Biochemist: The target is a DUF45 domain-containing protein from an unclassified Leptolyngbya, possibly just one domain of it.

Target sequence: MPSIESEQRGLAYLYQMRSVAPEPELIDLVYQLELRRSICVWMGQHIETVNAHLADLGRACQACFHPWQQRSIAIFAVPLSHRFGLDGICNLQTHPVTILVDVGRVMPADWLALVAHEYAHAHLGVPGHPREFVEVLAHLARGLNLRLPPLSAPPACWSAAPAYARTPDPHAFWLGRAHSPPRSH

Starting minibinder, 66 residues: MHHADFLEKFRDEFSDEVIEIAERIVEALDSGDPDSYEEYKRLVKEVFKVADDSERKLLKILLMTH

Where is the site?

Structural biologist: It spans the target's helical Leu26, Arg83 and Phe84, a strand around Cys90, and loops carrying Glu23, Leu86 and Pro127 to Pro130. Every structure and outcome here is computed, not measured.

Biochemist: Take M64V/H66F in the binder's tail. Met64 lies against target Pro22, Leu26 and Ile89, while His66 touches Leu86 and hydrogen-bonds through its backbone to His117. Harmful or helpful?

Structural biologist: Helpful, the prediction says, so this becomes the incumbent. Val64 keeps the same partners. Phe66 stays on target Leu86, its backbone now bonding to His129. A nonpolar ring may suit that leucine better, though neither mutation is isolated.

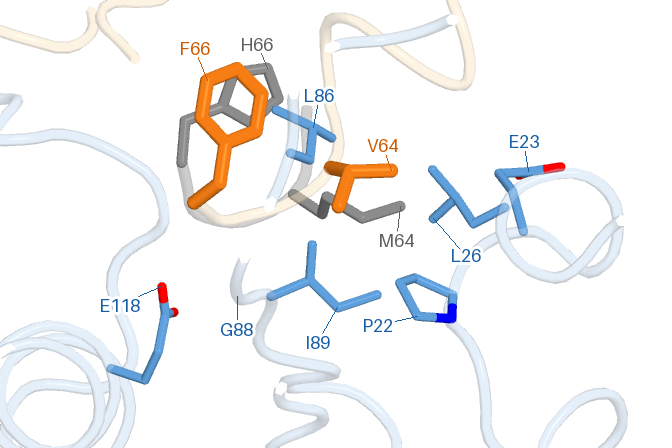
H66F and M64V near target Pro22, Leu26, Leu86 and Ile89, with old side chains gray, new ones orange and target residues blue. The close-ups each come from a single predicted structure, whose polar contacts are dashed; the description keeps to bonds found in a majority of the models.

Biochemist: Binder Phe6, in helix 1, rests on target Phe84, and Asp30, in helix 2, bonds to the target's His129 backbone. Does F6V/D30Y impair binding?

Structural biologist: Yes, predicted binding is badly impaired. Val6 has no stable contact, and Tyr30 lies against target His129 and Ser159 without the hydrogen bond. Either loss could be responsible.

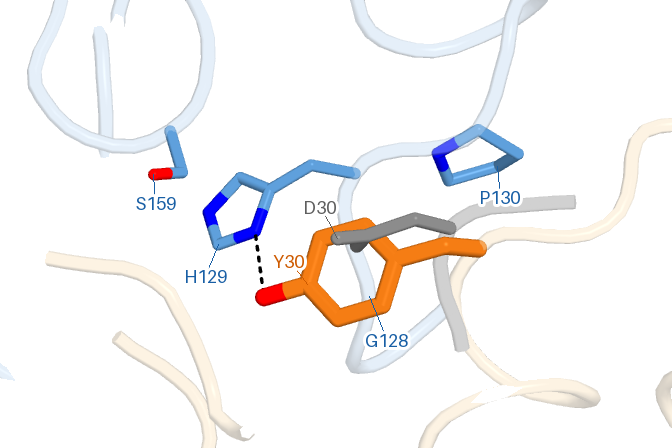
D30Y beside target His129 and Ser159.

Biochemist: The binder's terminal Met1 touches target Gly85 and Leu86, and Phe10, in helix 1, touches Phe84. Does M1N/F10Y weaken the interaction?

Structural biologist: No, the modelled interaction is essentially unaffected, and the incumbent stays. Asn1 disengages, while Tyr10 keeps target Phe84 and hydrogen-bonds to Arg83. Gains and losses may cancel.

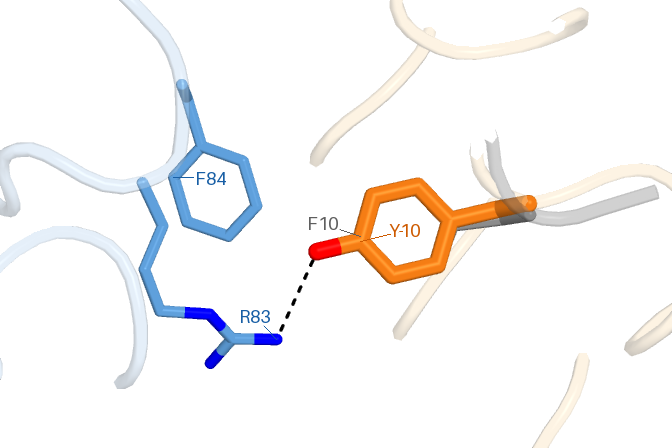
F10Y near target Arg83 and Phe84, with the old binder laid onto the new pose.

Biochemist: In binder helix 1, His3 grazes target Pro127 and His129, and Lys9 bonds to the Arg83 backbone. Is H3M/K9P harmful or helpful?

Structural biologist: Very harmful, by the prediction. No reliable pose emerges. Proline lacks lysine's donor group and disrupts helices, so I suspect K9P, without being able to clear H3M.

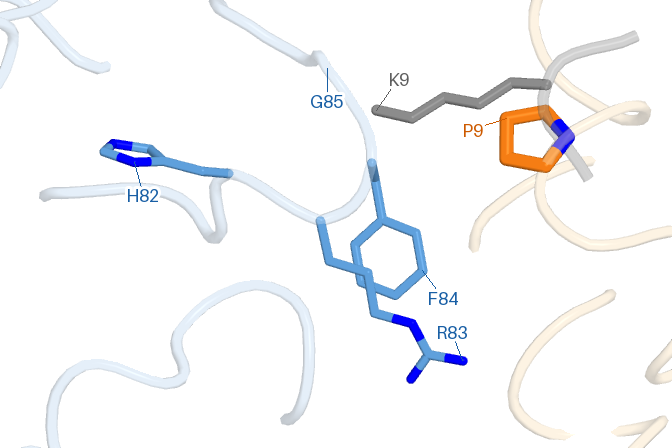
K9P near target Arg83 and Phe84.

Biochemist: Binder Asp30 bonds to the target's His129 backbone. The tail's Thr65 pairs backbones with target Cys90 and also touches Leu92, His121 and Pro127. Does D30N/T65G impair binding?

Structural biologist: No, predicted binding improves, making this the incumbent. Asn30 and Gly65 keep both hydrogen bonds, though threonine's packing goes. Binder His3 now bonds to the target's Pro127 backbone, Glu13 forms a salt bridge with Arg83, and Lys57 touches Glu23. Perhaps a smaller residue lets the binder settle differently, but the removed charge could also matter.

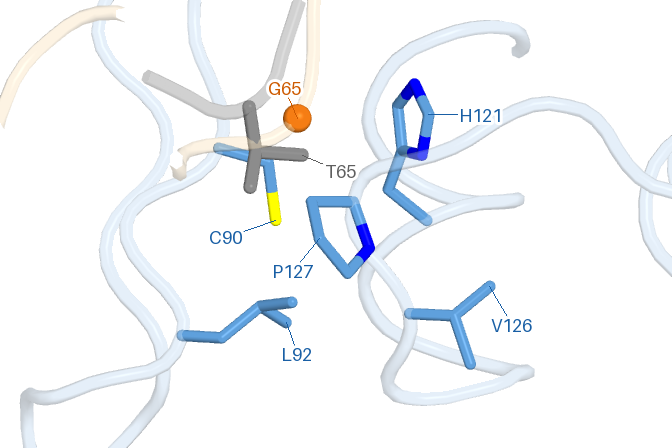
T65G near target Cys90, Leu92, His121 and Pro127.

Biochemist: Binder His2, near the chain's start, touches and bonds to target Ser159, and Phe10 sits on Arg83 and Phe84. Does H2T/F10T weaken the interaction?

Structural biologist: No, the computed interaction hardly changes, and the incumbent remains. Thr2 only brushes target Ser159, and Thr10 still reaches Phe84. A ring at position 10 seems dispensable here.

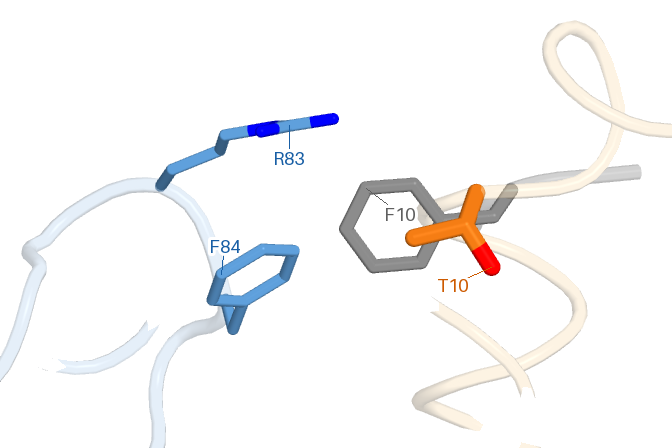
F10T beside target Arg83 and Phe84.

Biochemist: Binder Phe6 rests on target Phe84. Phe66 touches Leu86, its backbone bonding to target His117, His121 and His129. Is F6S/F66S harmful or helpful?

Structural biologist: Severely harmful, in the model. The binder shifts, Ser6 finds no steady partner, and Ser66 moves to target Pro127, losing the histidine bonds. Small polar groups probably cannot replace the rings' hydrophobic packing.

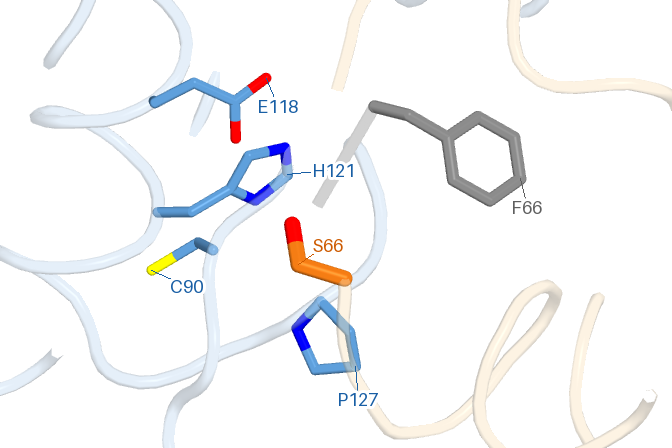
F66S near target Cys90, His121 and Pro127, with the old binder laid onto the new pose.

Biochemist: Lys60, in binder helix 4, skims target Pro22 and Glu23, while Val64 touches Pro22 and Ile89. Does K60Y/V64F impair binding?

Structural biologist: Yes, predicted binding falls sharply. Tyr60 takes over target Pro22 and Ile89 and bonds to the Cys90 and Leu92 backbones, while Phe64 moves toward His121 and Pro127. The pose shifts, and binder His3 loses its bond. The added bulk may displace the binder despite the new contacts.

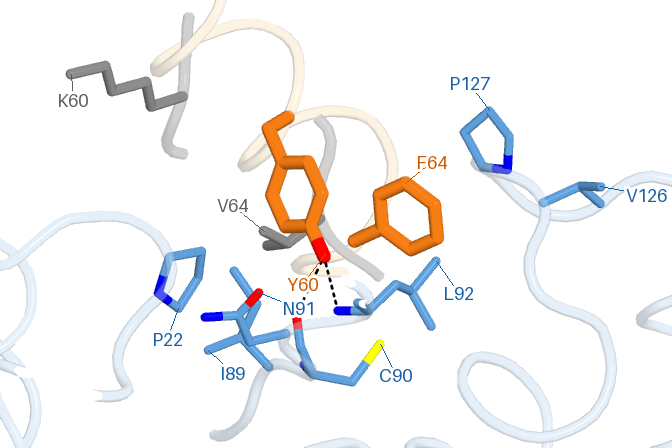
V64F and K60Y near target Pro22, Ile89, Cys90, Leu92 and Pro127.

Biochemist: Binder Met1 touches target Gly85 and Leu86, and Lys57, in helix 4, lies against Glu23. Does M1S/K57E weaken the interaction?

Structural biologist: Yes, the predicted interaction is far weaker, with no trustworthy pose. Glu57 would face the target's like-charged Glu23. Since an earlier design tolerates losing Met1, repulsion is the likelier cause.

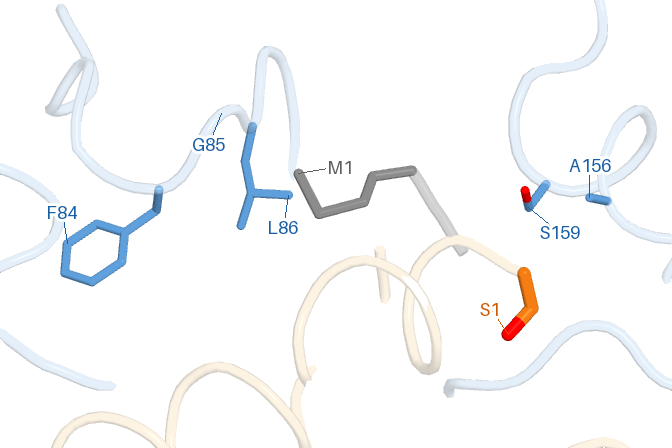
M1S near target Gly85 and Leu86, with the variant laid onto the earlier design's pose.

Biochemist: Binder Phe10 sits on target Arg83 and Phe84, and Asn30 bonds to the His129 backbone. Is F10Y/N30T harmful or helpful?

Structural biologist: Predicted to be very harmful. Tyr10 keeps target Phe84 and bonds to the Arg83 backbone, but Thr30 loses contact and binder Glu13 loses its salt bridge. F10Y is tolerated in another pairing, so I suspect threonine cannot reach the target's His129.

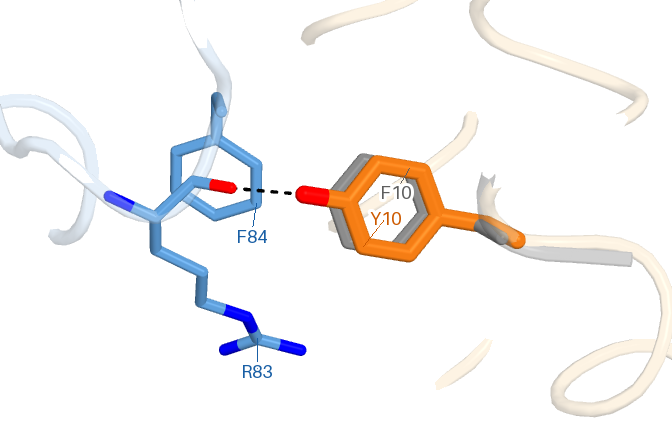
F10Y beside target Arg83 and Phe84.

Biochemist: Binder His3 bonds to the target's Pro127 backbone, with Phe10 on Arg83 and Phe84. Does H3F/F10L impair binding?

Structural biologist: Yes, heavily in the prediction, which cannot place the binder with confidence. Phenylalanine cannot make histidine's side-chain bond, and position 10 accepts even threonine, so H3F seems the likelier cause.

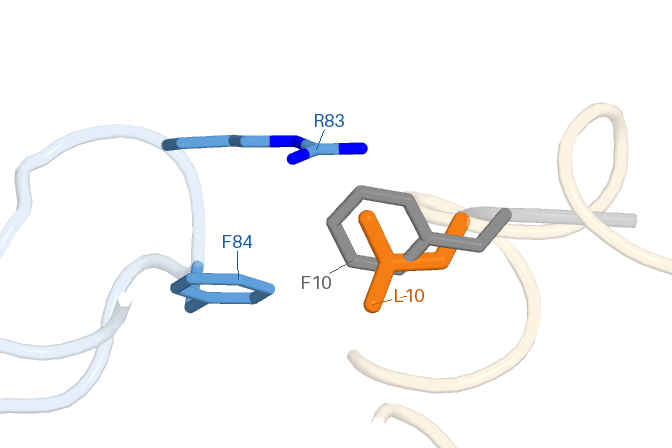
F10L near target Arg83 and Phe84.

Biochemist: Binder Met1 touches target Gly85 and Leu86, and Leu29, in helix 2, touches Pro127. Does M1F/L29M weaken the interaction?

Structural biologist: No, it is predicted to stay about level, so the incumbent holds. Phe1 merely brushes target Ser159 and Ala160, while Met29 covers Pro127 and Gly128. Both positions look permissive.

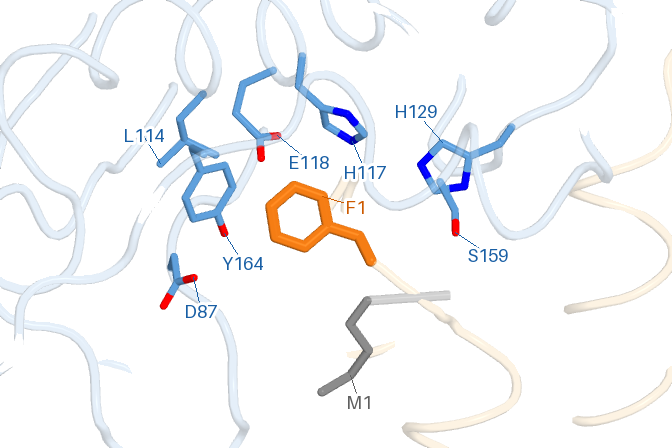
M1F near target Leu114, His117 and Ser159.

Biochemist: Binder Leu29 touches target Pro127, and Gly32, in the following loop, hardly meets Pro130 and Glu132. Is L29F/G32M harmful or helpful?

Structural biologist: Neither, the model suggests, and the incumbent is unchanged. Phe29 adds target Gly128, and Met32 spreads over Leu124, Val126, Pro130 and Glu132. The contacts don't explain why this brings no gain.

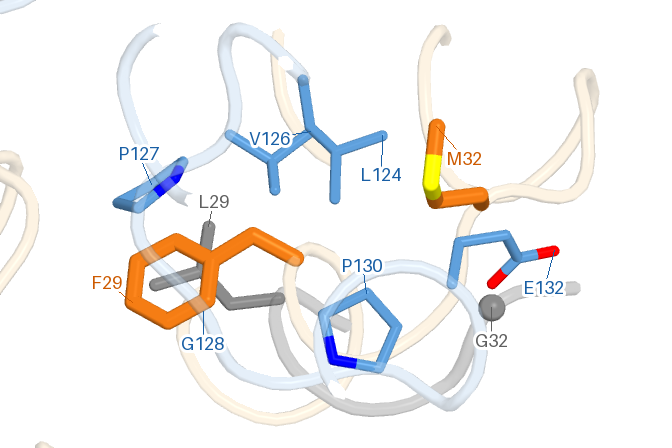
L29F and G32M near target Leu124, Val126, Pro127, Gly128, Pro130 and Glu132.

Biochemist: Binder Phe10 sits on target Arg83 and Phe84, and Phe66 on Leu86, with its backbone bonded to the histidines. Does F10H/F66L impair binding?

Structural biologist: Yes, predicted binding is impaired. His10 keeps its partners. Leu66 still touches target Leu86 and bonds to His117, but loses His121 and His129. Phenylalanine may position the terminus better, though F10H could contribute.

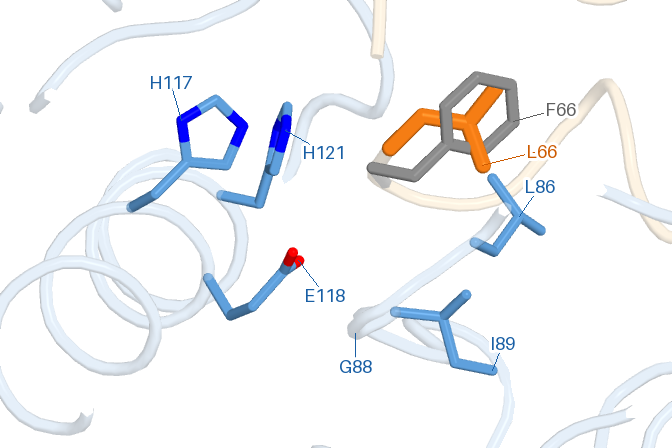
F66L near target Leu86, His117 and His121.

Biochemist: Binder Leu29 touches target Pro127, and Val64 touches Pro22 and Ile89. Does L29M/V64M weaken the interaction?

Structural biologist: No, the predicted interaction tightens, and this becomes the incumbent. Met29 adds target Gly128. Met64, the starting residue restored, now reaches Asn91, Leu92 and Gln93 as well, and binder Phe66 gains Ile89. L29M brings no gain alongside M1F, which points tentatively to Met64, whose flexible chain may fit the strand better now that its neighbours have changed.

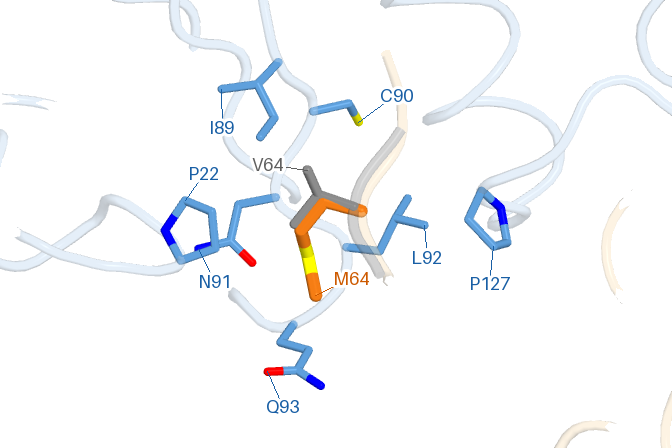
V64M near target Pro22, Ile89, Asn91, Leu92 and Gln93.

Biochemist: Which design is best overall?

Structural biologist: That last one, carrying L29M/D30N/T65G/H66F relative to the start. It is predicted to bind far better, with a confidently modelled interface.

Final sequence: MHHADFLEKFRDEFSDEVIEIAERIVEAMNSGDPDSYEEYKRLVKEVFKVADDSERKLLKILLMGF

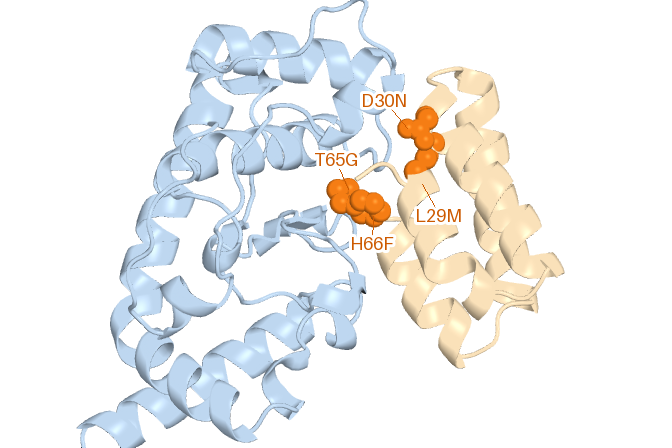
The final complex, with the target pale blue, the binder pale orange and side chains that differ from the start as orange spheres.

Biochemist: So what does this target want from a binder?

Structural biologist: Mutations come in pairs, so individual preferences are inferred. The predictions favor hydrophobic cover for target Phe84, from binder Phe6 together with the unvaried Leu58 and Ile61. In the tail, they favor flexible Met64 along the target strand, Gly65 pairing backbones with Cys90, and aromatic Phe66 against Leu86 and Ile89.

They also favor polar side chains, binder His3 and Asn30, that bond to the target's backbone at Pro127 and His129. Charges should complement, with binder Lys57 near target Glu23 and binder Glu13 near target Arg83. Binder positions 1, 2, 10 and 29 look more forgiving.

The models argue against shrinking Phe6 or Phe66, putting proline in helix 1, giving up the hydrogen bonds at positions 3 and 30, placing an acid at 57, or crowding 60 and 64 with rings together.